Biochemist: The target is the DNA repair protein RadC from Sphingomonadales, possibly just one domain of it.

Target sequence: MTMLHALRTQLGQTPILSTSEALTNYLFASMAYNAIEHLRVLFLNSTNRLLRDEVMARGTVNQAPLYPREILKRALELGATALIVVHNHPSGDPTPCQADVKATAHLAAAARALDIAVHDHLIVARTGWRSLRAEGLI

Starting minibinder: MKKKKKREKKKKLRKRIIKGFDKLDDLREDIDRNGDDDDEEIKEVKREIDEDLEEAMELVQEGEEEEEEEEEEEEEEQ

Backbone model:
Amino acid sequence: MTMLHALRTQLGQTPILSTSEALTNYLFASMAYNAIEHLRVLFLNSTNRLLRDEVMARGTVNQAPLYPREILKRALELGATALIVVHNHPSGDPTPCQADVKATAHLAAAARALDIAVHDHLIVARTGWRSLRAEGLI
Amino acid sequence: MKKKKKREKKKKLRKRIIKGFDKLDDLREDIDRNGDDDDEEIKEVKREIDEDLEEAMELVQEGEEEEEEEEEEEEEEQ
């Protein structure tokens, strides 16, 4: 808890980059060992500073639901202009599946219609993490 | 060319989506449960918002296709 609080505070001090060590350390510490899938969204302002970090959904088996309606509603409430989507794989394998890619593309299209960017989707697991953008999947 | 009409449609659609979000807030004030799928009024508002989002996505996609797709010329026959 004290370590997570320090990591979270550090994220709020600088612009967020999806490949940064600070972000991946925080996400690993907070999500890598979750027993079920959590869908978390980082809501960012126009200079990519973190406005809010929220769990938006919880799944049980395959994936937490990624509902563009709910995510974008929250983004508008917060004044966010960009998002980073994150979820964990309780299996320990951070490999993206087609469902993750399709859901992210759908969210990105809906977000763009509201002038909100989806910068990346990160998958976190005990063995590591993957970035859909870094892998060219989005 | 006719981007002014598409911009106006997009603006109206965004306003409609935001009003849908406001309706959802009003309805949810008294409901403290995830997945409020059994509430008929909430389900309808969610459906309406989802439809409006899809329409907005189509407007953006149509604009991009008109800029890059040469096969639109087949409709005019060159």
């Amino acid at each position: 808890m004290t370590m997570l609080h320090a990591l979270r505070t550090q994220l709020g001090q600088t612009p967020i980059l999806s490949t940064s060590e600070a972000l991946t350390n925080y996400l690993f510490a907070s999500m890598a060992y979750n027993a079920i899938e959590h869908l978390r969204v980082l809501f960012l302002n126009s200079t990519n500073r973190l406005l809010r970090d929220e769990v938006m959904a919880r799944g049980t088996v395959n994936q937490a639901p990624l509902y563009p309606r709910e995510i974008l509603k929250r983004a508008l409430e917060l004044g966010a202009t960009a998002l980073i989507v994150v979820h964990n794989h309780p299996s320990g394998d951070p490999t993206p599946c087609q469902a993750d890619v399709k859901a992210t593309a759908h969210l990105a299209a809906a977000a763009r219609a509201l002038d909100i960017a989806v910068h990346d989707h990160l998958i976190v697991a005990r063995t590591g993490w993957r970035s859909l953008r870094a892998e060219g999947l989005i | 060319m006719k981007k002014k009409k598409k911009r106006e449609k997009k603006k109206k659609l965004r306003k409609r989506i935001i009003k849908g979000f406001d309706k959802l807030d009003d309805l949810r004030e008294d409901i403290d449960r995830n997945g409020d799928d059994d509430d008929e009024e909430i389900k309808e508002v969610k459906r309406e918002i989802d439809e409006d989002l899809e329409e907005a996505m189509e407007l953006v996609q149509e604009g991009e296709e008109e800029e890059e797709e040469e096969e639109e010329e087949e409709e005019e026959e060159q």

Structural biologist: All structures and binding outcomes here are predictions, untested by experiment.

Biochemist: First comes Ile17Val/Phe21Leu/Ile49Thr. In the binder's first helix, Ile17 grazes target Leu114, and Phe21 rests against target Arg69, Leu72, Lys73 and Leu76. Ile49, in its second helix, also meets Arg69. True or false: this variant binds less well than its parent, the starting design.

Structural biologist: True, predicted binding is far worse, with no reliable pose. All three side chains shrink, so lost hydrophobic packing is a plausible cause.

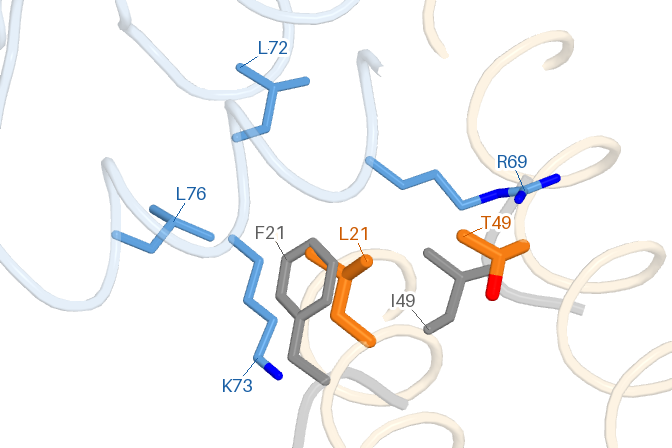
Phe21Leu/Ile49Thr near target Arg69, Leu72, Lys73 and Leu76, with old side chains gray, new ones orange and target residues blue. In every panel, a dashed line is a polar contact in that particular model; only those that persist from model to model count as bonds in the text.

Biochemist: Does Lys10Glu/Asp25Glu/Asn34Ile make a better binder? Lys10 brushes target Ala113 and Asp115. Asp25 forms a salt bridge with target Lys73 but lies near Glu77, another acid. Asn34, in a loop, makes no lasting contact.

Structural biologist: No, a far worse one in the prediction, which finds no convincing placement. Glu10 and Glu25 may be repelled by the target's acids.

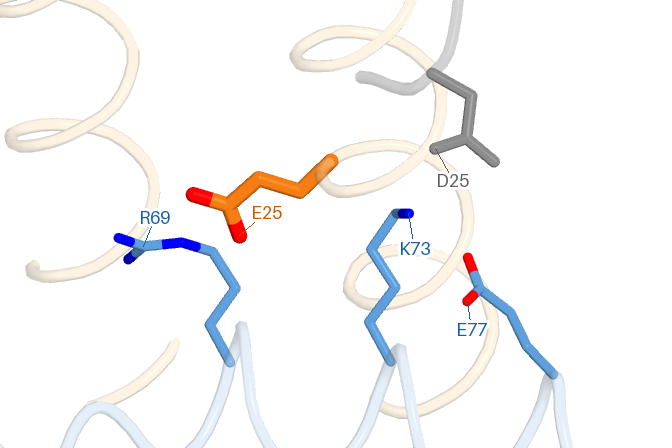
Asp25Glu, overlaid on the parent's pose, with target Arg69, Lys73 and Glu77.

Biochemist: What is the expected affinity change for Ile18Phe/Glu54Asp? Ile18 just reaches target Leu76, and Glu54 hydrogen-bonds to target His106.

Structural biologist: A large decrease, and the docking becomes uncertain. The ring could crowd the interface, or the shorter acid could sit poorly; the two effects can't be separated.

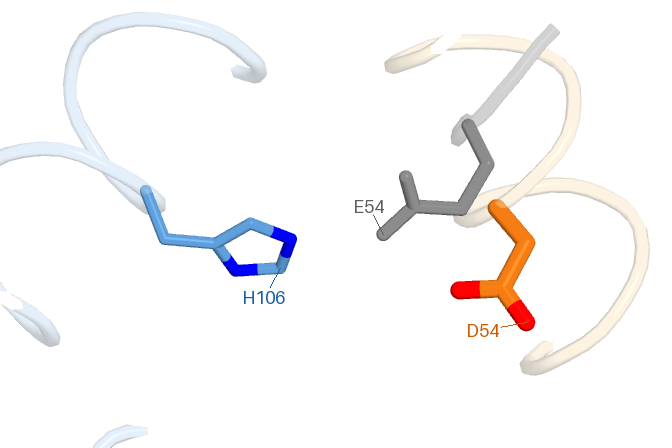
Glu54Asp, overlaid on the parent's pose, with target His106.

Biochemist: Arg14Ala/Phe21Val/Glu54Thr shortens the Phe21 and Glu54 contact residues along with Arg14, which lies against target Leu114 and pairs with Asp115. True or false: binding weakens.

Structural biologist: True, it is predicted to weaken sharply, leaving no trustworthy pose. Giving up a salt bridge and the broad aromatic contact together probably costs too much.

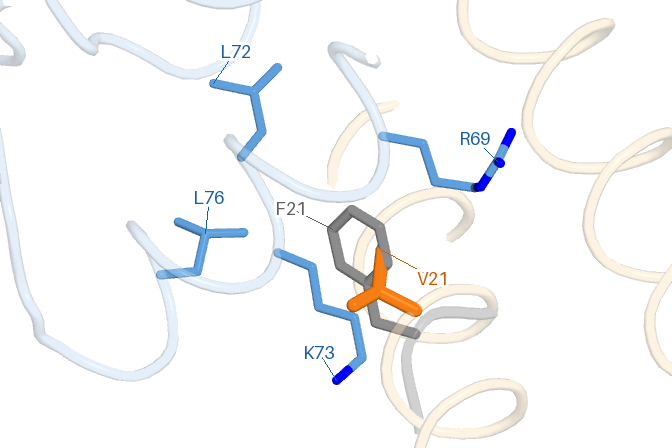
Phe21Val, overlaid on the parent's pose, with target Arg69, Leu72, Lys73 and Leu76.

Biochemist: Does Arg14Tyr/Asp25Trp improve the binder? The old residues pair with target Asp115 and Lys73, respectively.

Structural biologist: No, it is modelled as far worse and finds no clear placement. Neither ring can form a salt bridge, and their bulk may suit these charged spots poorly.

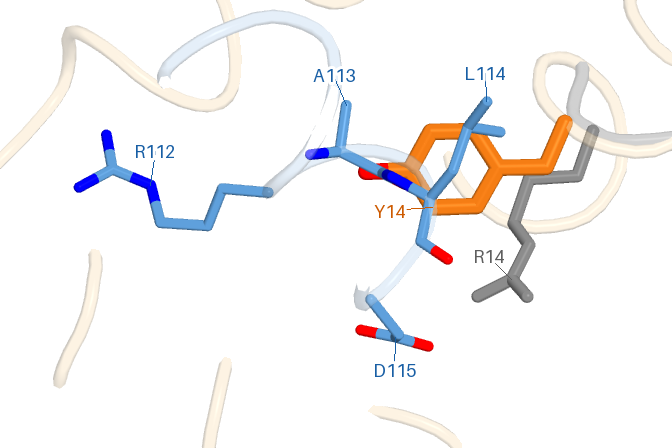
Arg14Tyr, overlaid on the parent's pose, with target Arg112, Ala113, Leu114 and Asp115.

Biochemist: What affinity change is expected for Arg14His/Ile17Leu/Val60Ile? Arg14 and Ile17 meet target Leu114, Arg14 also holds Asp115, and Val60 sits against target Arg112 and Ala113.

Structural biologist: A large predicted decrease. His14 and Leu17 both pack against Leu114, and Ile60 keeps the valine's partners. The salt bridge to Asp115 disappears, however, which suggests that packing alone cannot replace it.

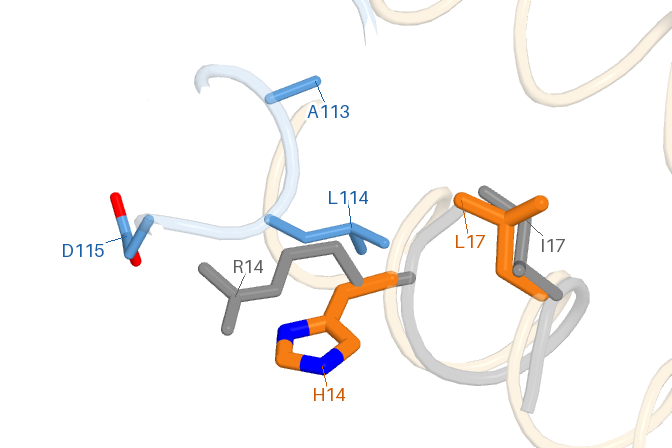
Arg14His/Ile17Leu with target Ala113, Leu114 and Asp115.

Biochemist: In Phe21Tyr/Asp25Glu/Glu64Pro, the first two positions contact target Lys73, and Glu64 pairs with target Arg112. True or false: this binds less well than the parent.

Structural biologist: True, far less well by prediction, with no dependable pose. Proline removes a charge pair and may distort the second helix, though the added hydroxyl or longer acid could also hurt.

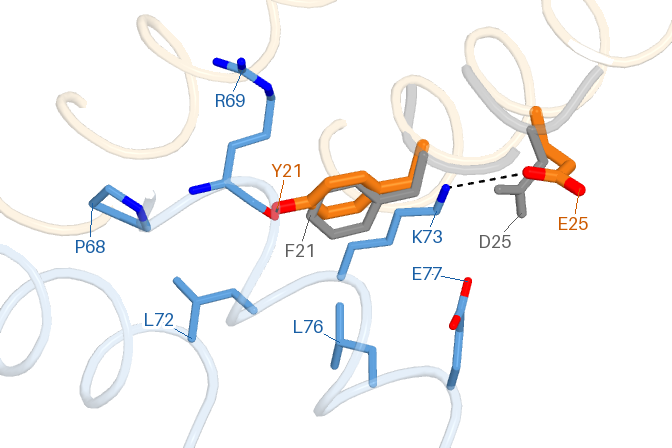
Phe21Tyr/Asp25Glu with target Pro68, Arg69, Leu72, Lys73, Leu76 and Glu77.

Biochemist: Does Asp25Tyr/Lys46Gln make a better binder? Asp25 pairs with target Lys73, while Lys46 presses against target Arg69 despite their shared positive charge.

Structural biologist: No, a far worse one as computed, and its position is unresolved. Glutamine should ease the repulsion, so I suspect the bulky tyrosine.

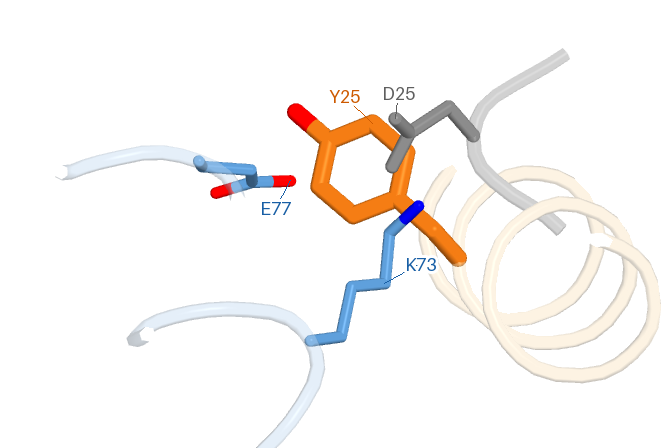
Asp25Tyr with target Lys73 and Glu77.

Biochemist: What is the expected affinity change for Phe21Glu/Lys46Asp? Both old residues touch target Arg69.

Structural biologist: A steep decrease, without a credible pose. Acids might seem to suit Arg69, but Phe21 also covers target Leu72 and Leu76, where burying a charge is probably costly.

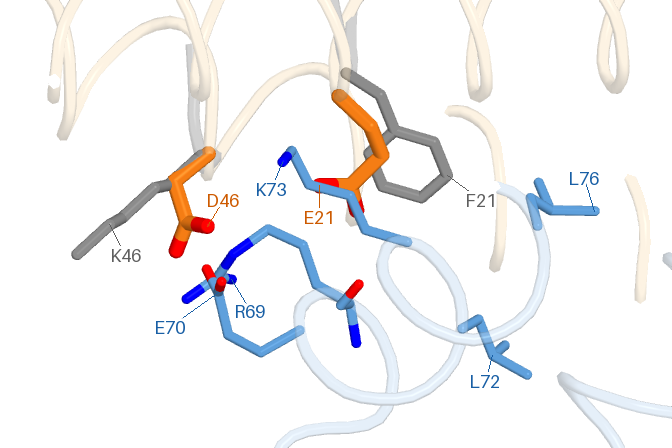
Phe21Glu/Lys46Asp, overlaid on the parent's pose, with target Arg69, Glu70, Leu72, Lys73 and Leu76.

Biochemist: Phe21His/Ala56Glu changes the ring over those leucines and an alanine that skims target Ala113. True or false: binding suffers.

Structural biologist: True, predicted binding falls a long way, and no pose is convincing. Both mutations put polar groups against nonpolar surface, which may explain it.

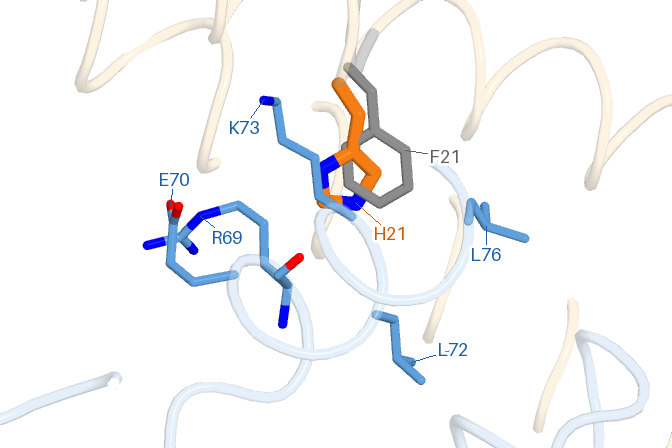
Phe21His, overlaid on the parent's pose, with target Arg69, Glu70, Leu72, Lys73 and Leu76.

Biochemist: Does Arg14Gln/Glu54Lys/Met57Gln help? Arg14 pairs with target Asp115, Glu54 bonds to target His106, and Met57 lies across His106, Ala109 and Ala110.

Structural biologist: No, the prediction is much worse, with no settled placement. The Asp115 charge pair cannot form, and glutamine is probably a poor match for two alanines.

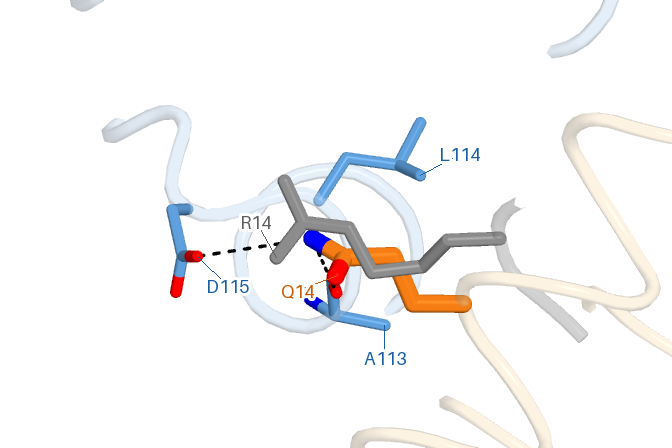
Arg14Gln with target Ala113, Leu114 and Asp115.

Biochemist: What affinity change is expected for Asp25Thr/Lys46Gln? Again, Asp25 sits between target Lys73 and Glu77, and Lys46 against target Arg69.

Structural biologist: A predicted increase, so this becomes the parent. Thr25 hydrogen-bonds to Lys73, Gln46 still packs against Arg69, and binder Leu24 now meets Lys73. Removing two like-charge encounters probably helps. Gln46 also accompanied Tyr25, so threonine clearly fares better than tyrosine here, but its share of the gain over the parent is unknown.

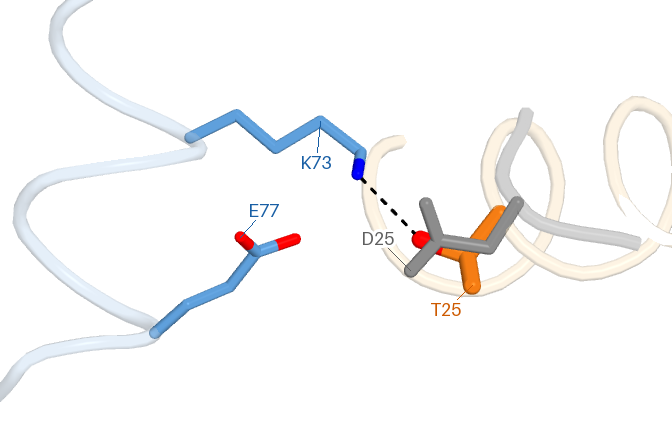
Asp25Thr with target Lys73 and Glu77.

Biochemist: Next is Phe21Leu/Leu24Ile. Both old residues lean on target Lys73, and Phe21 also on Arg69, Leu72 and Leu76. True or false: it binds less well than the new parent.

Structural biologist: True, predicted binding is far poorer and the pose unreliable. Both replacements are hydrophobic, so shape seems to matter too, though either could be responsible.

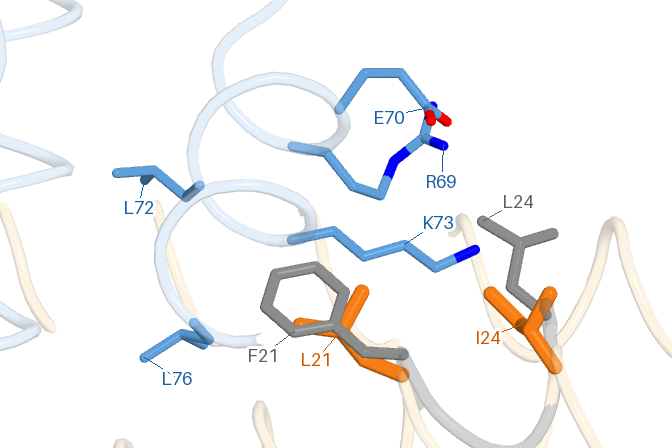
Phe21Leu/Leu24Ile with target Arg69, Glu70, Leu72, Lys73 and Leu76.

Biochemist: Does Arg14Asn/Arg28Tyr/Ala56Met make a better binder? Arg14 pairs with target Asp115, Arg28 pairs with target Glu70 close to Lys73, and Ala56 grazes target Ala113.

Structural biologist: No, a far worse one in the model, with no secure docking. Losing Arg14 is again a suspect, and the larger methionine may crowd Ala113.

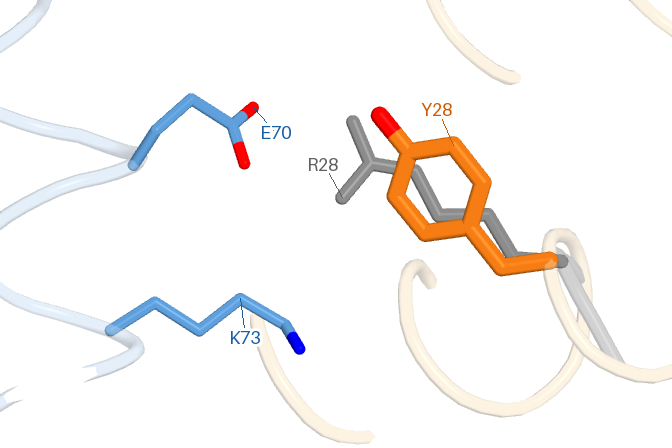
Arg28Tyr, overlaid on the parent's pose, with target Glu70 and Lys73.

Biochemist: What is the expected affinity change for Arg28Glu/Ile49Val/Met57Val? Arg28 pairs with target Glu70, Ile49 touches target Arg69, and Met57 covers target His106, Ala109 and Ala110.

Structural biologist: None to speak of in the prediction, so the parent stays. Both valines keep the old partners, while Glu28 only brushes target Lys73. Binder Leu53 gains target Pro68, and binder Lys10 loses a salt bridge to target Asp115. Smaller hydrophobic residues seem tolerable at 49 and 57, though gains and losses may cancel.

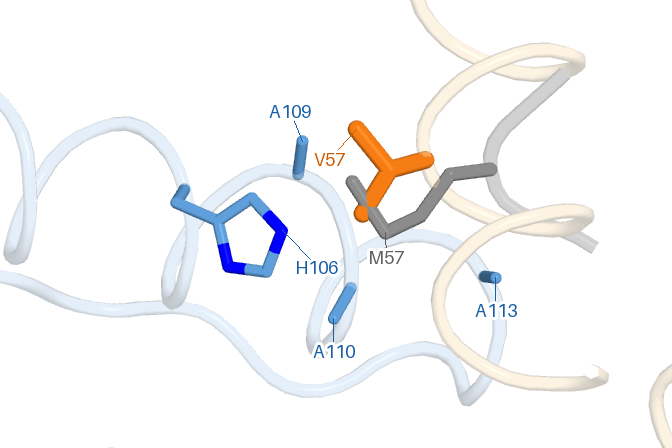
Met57Val with target His106, Ala109, Ala110 and Ala113.

Biochemist: In Asp32Asn/Met57Ala/Gln61Phe, only Met57 starts with steady contacts, to target His106, Ala109 and Ala110. True or false: this binds less well than the parent.

Structural biologist: False; it is predicted to bind better and becomes the parent. Ala57 and Phe61 both meet Ala109, binder Leu53 gains target Pro68 and Ala110, and the loop residue Asn32 has no steady partner. The binder gives up Lys10's salt bridge, Glu54's hydrogen bond and Val60's contact with target Ala113. A small residue beside a new ring may let the helix settle more snugly, but no single mutation can take the credit.

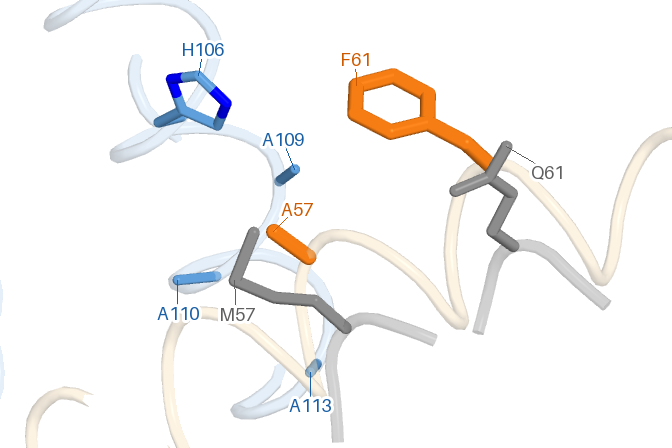
Met57Ala/Gln61Phe with target His106, Ala109, Ala110 and Ala113.

Biochemist: Does Arg28Glu/Gln46Met/Glu54Met improve on that? Arg28 pairs with target Glu70 near Arg69 and Lys73, Gln46 rests on Arg69, and Glu54 now hardly reaches target His106.

Structural biologist: No, predicted binding is worse. Met46 packs against Arg69 and Met54 against His106, while Glu28 merely grazes Lys73. Losing the Glu70 salt bridge may contribute, but Glu28 was tolerated earlier, so the contacts don't fully explain this.

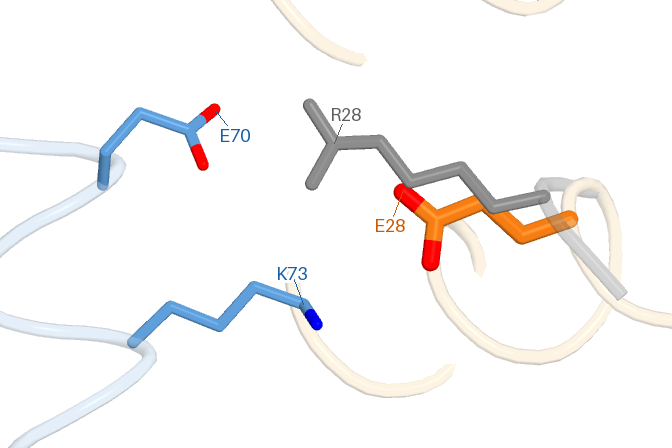
Arg28Glu with target Glu70 and Lys73.

Biochemist: Which design is best overall?

Structural biologist: The one carrying Asp25Thr/Asp32Asn/Lys46Gln/Met57Ala/Gln61Phe, predicted to bind far better than the start, with a confidently modelled interface.

Final sequence: MKKKKKREKKKKLRKRIIKGFDKLTDLREDINRNGDDDDEEIKEVQREIDEDLEEAAELVFEGEEEEEEEEEEEEEEQ

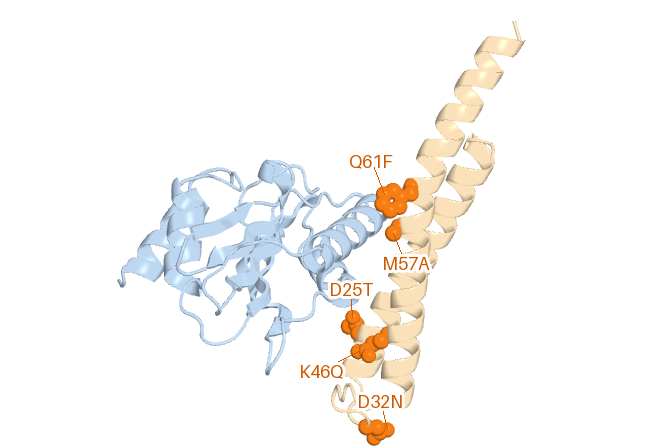
The final complex, with the target pale blue, the binder pale orange and side chains that differ from the start as orange spheres.

Biochemist: What does this target want from a binder?

Structural biologist: The predictions favor keeping binder Phe21 across target Arg69, Leu72, Lys73 and Leu76, and binder Arg14 against target Leu114 and Asp115. Every variant replacing either fares far worse, although always alongside other mutations.

They also favor a small, neutral hydrogen-bonding residue at binder position 25, facing target Lys73, and an uncharged one at 46, beside target Arg69. Binder Asp50 and Arg28 supply salt bridges to Arg69 and Glu70. Hydrophobic binder residues at 17, 24, 49, 53 and 60 complete the packing, with Ala57 and Phe61 together over target Ala109.

They argue against bulky rings or glutamate at 25, polar groups over the target's leucines, and trading salt bridges for packing alone.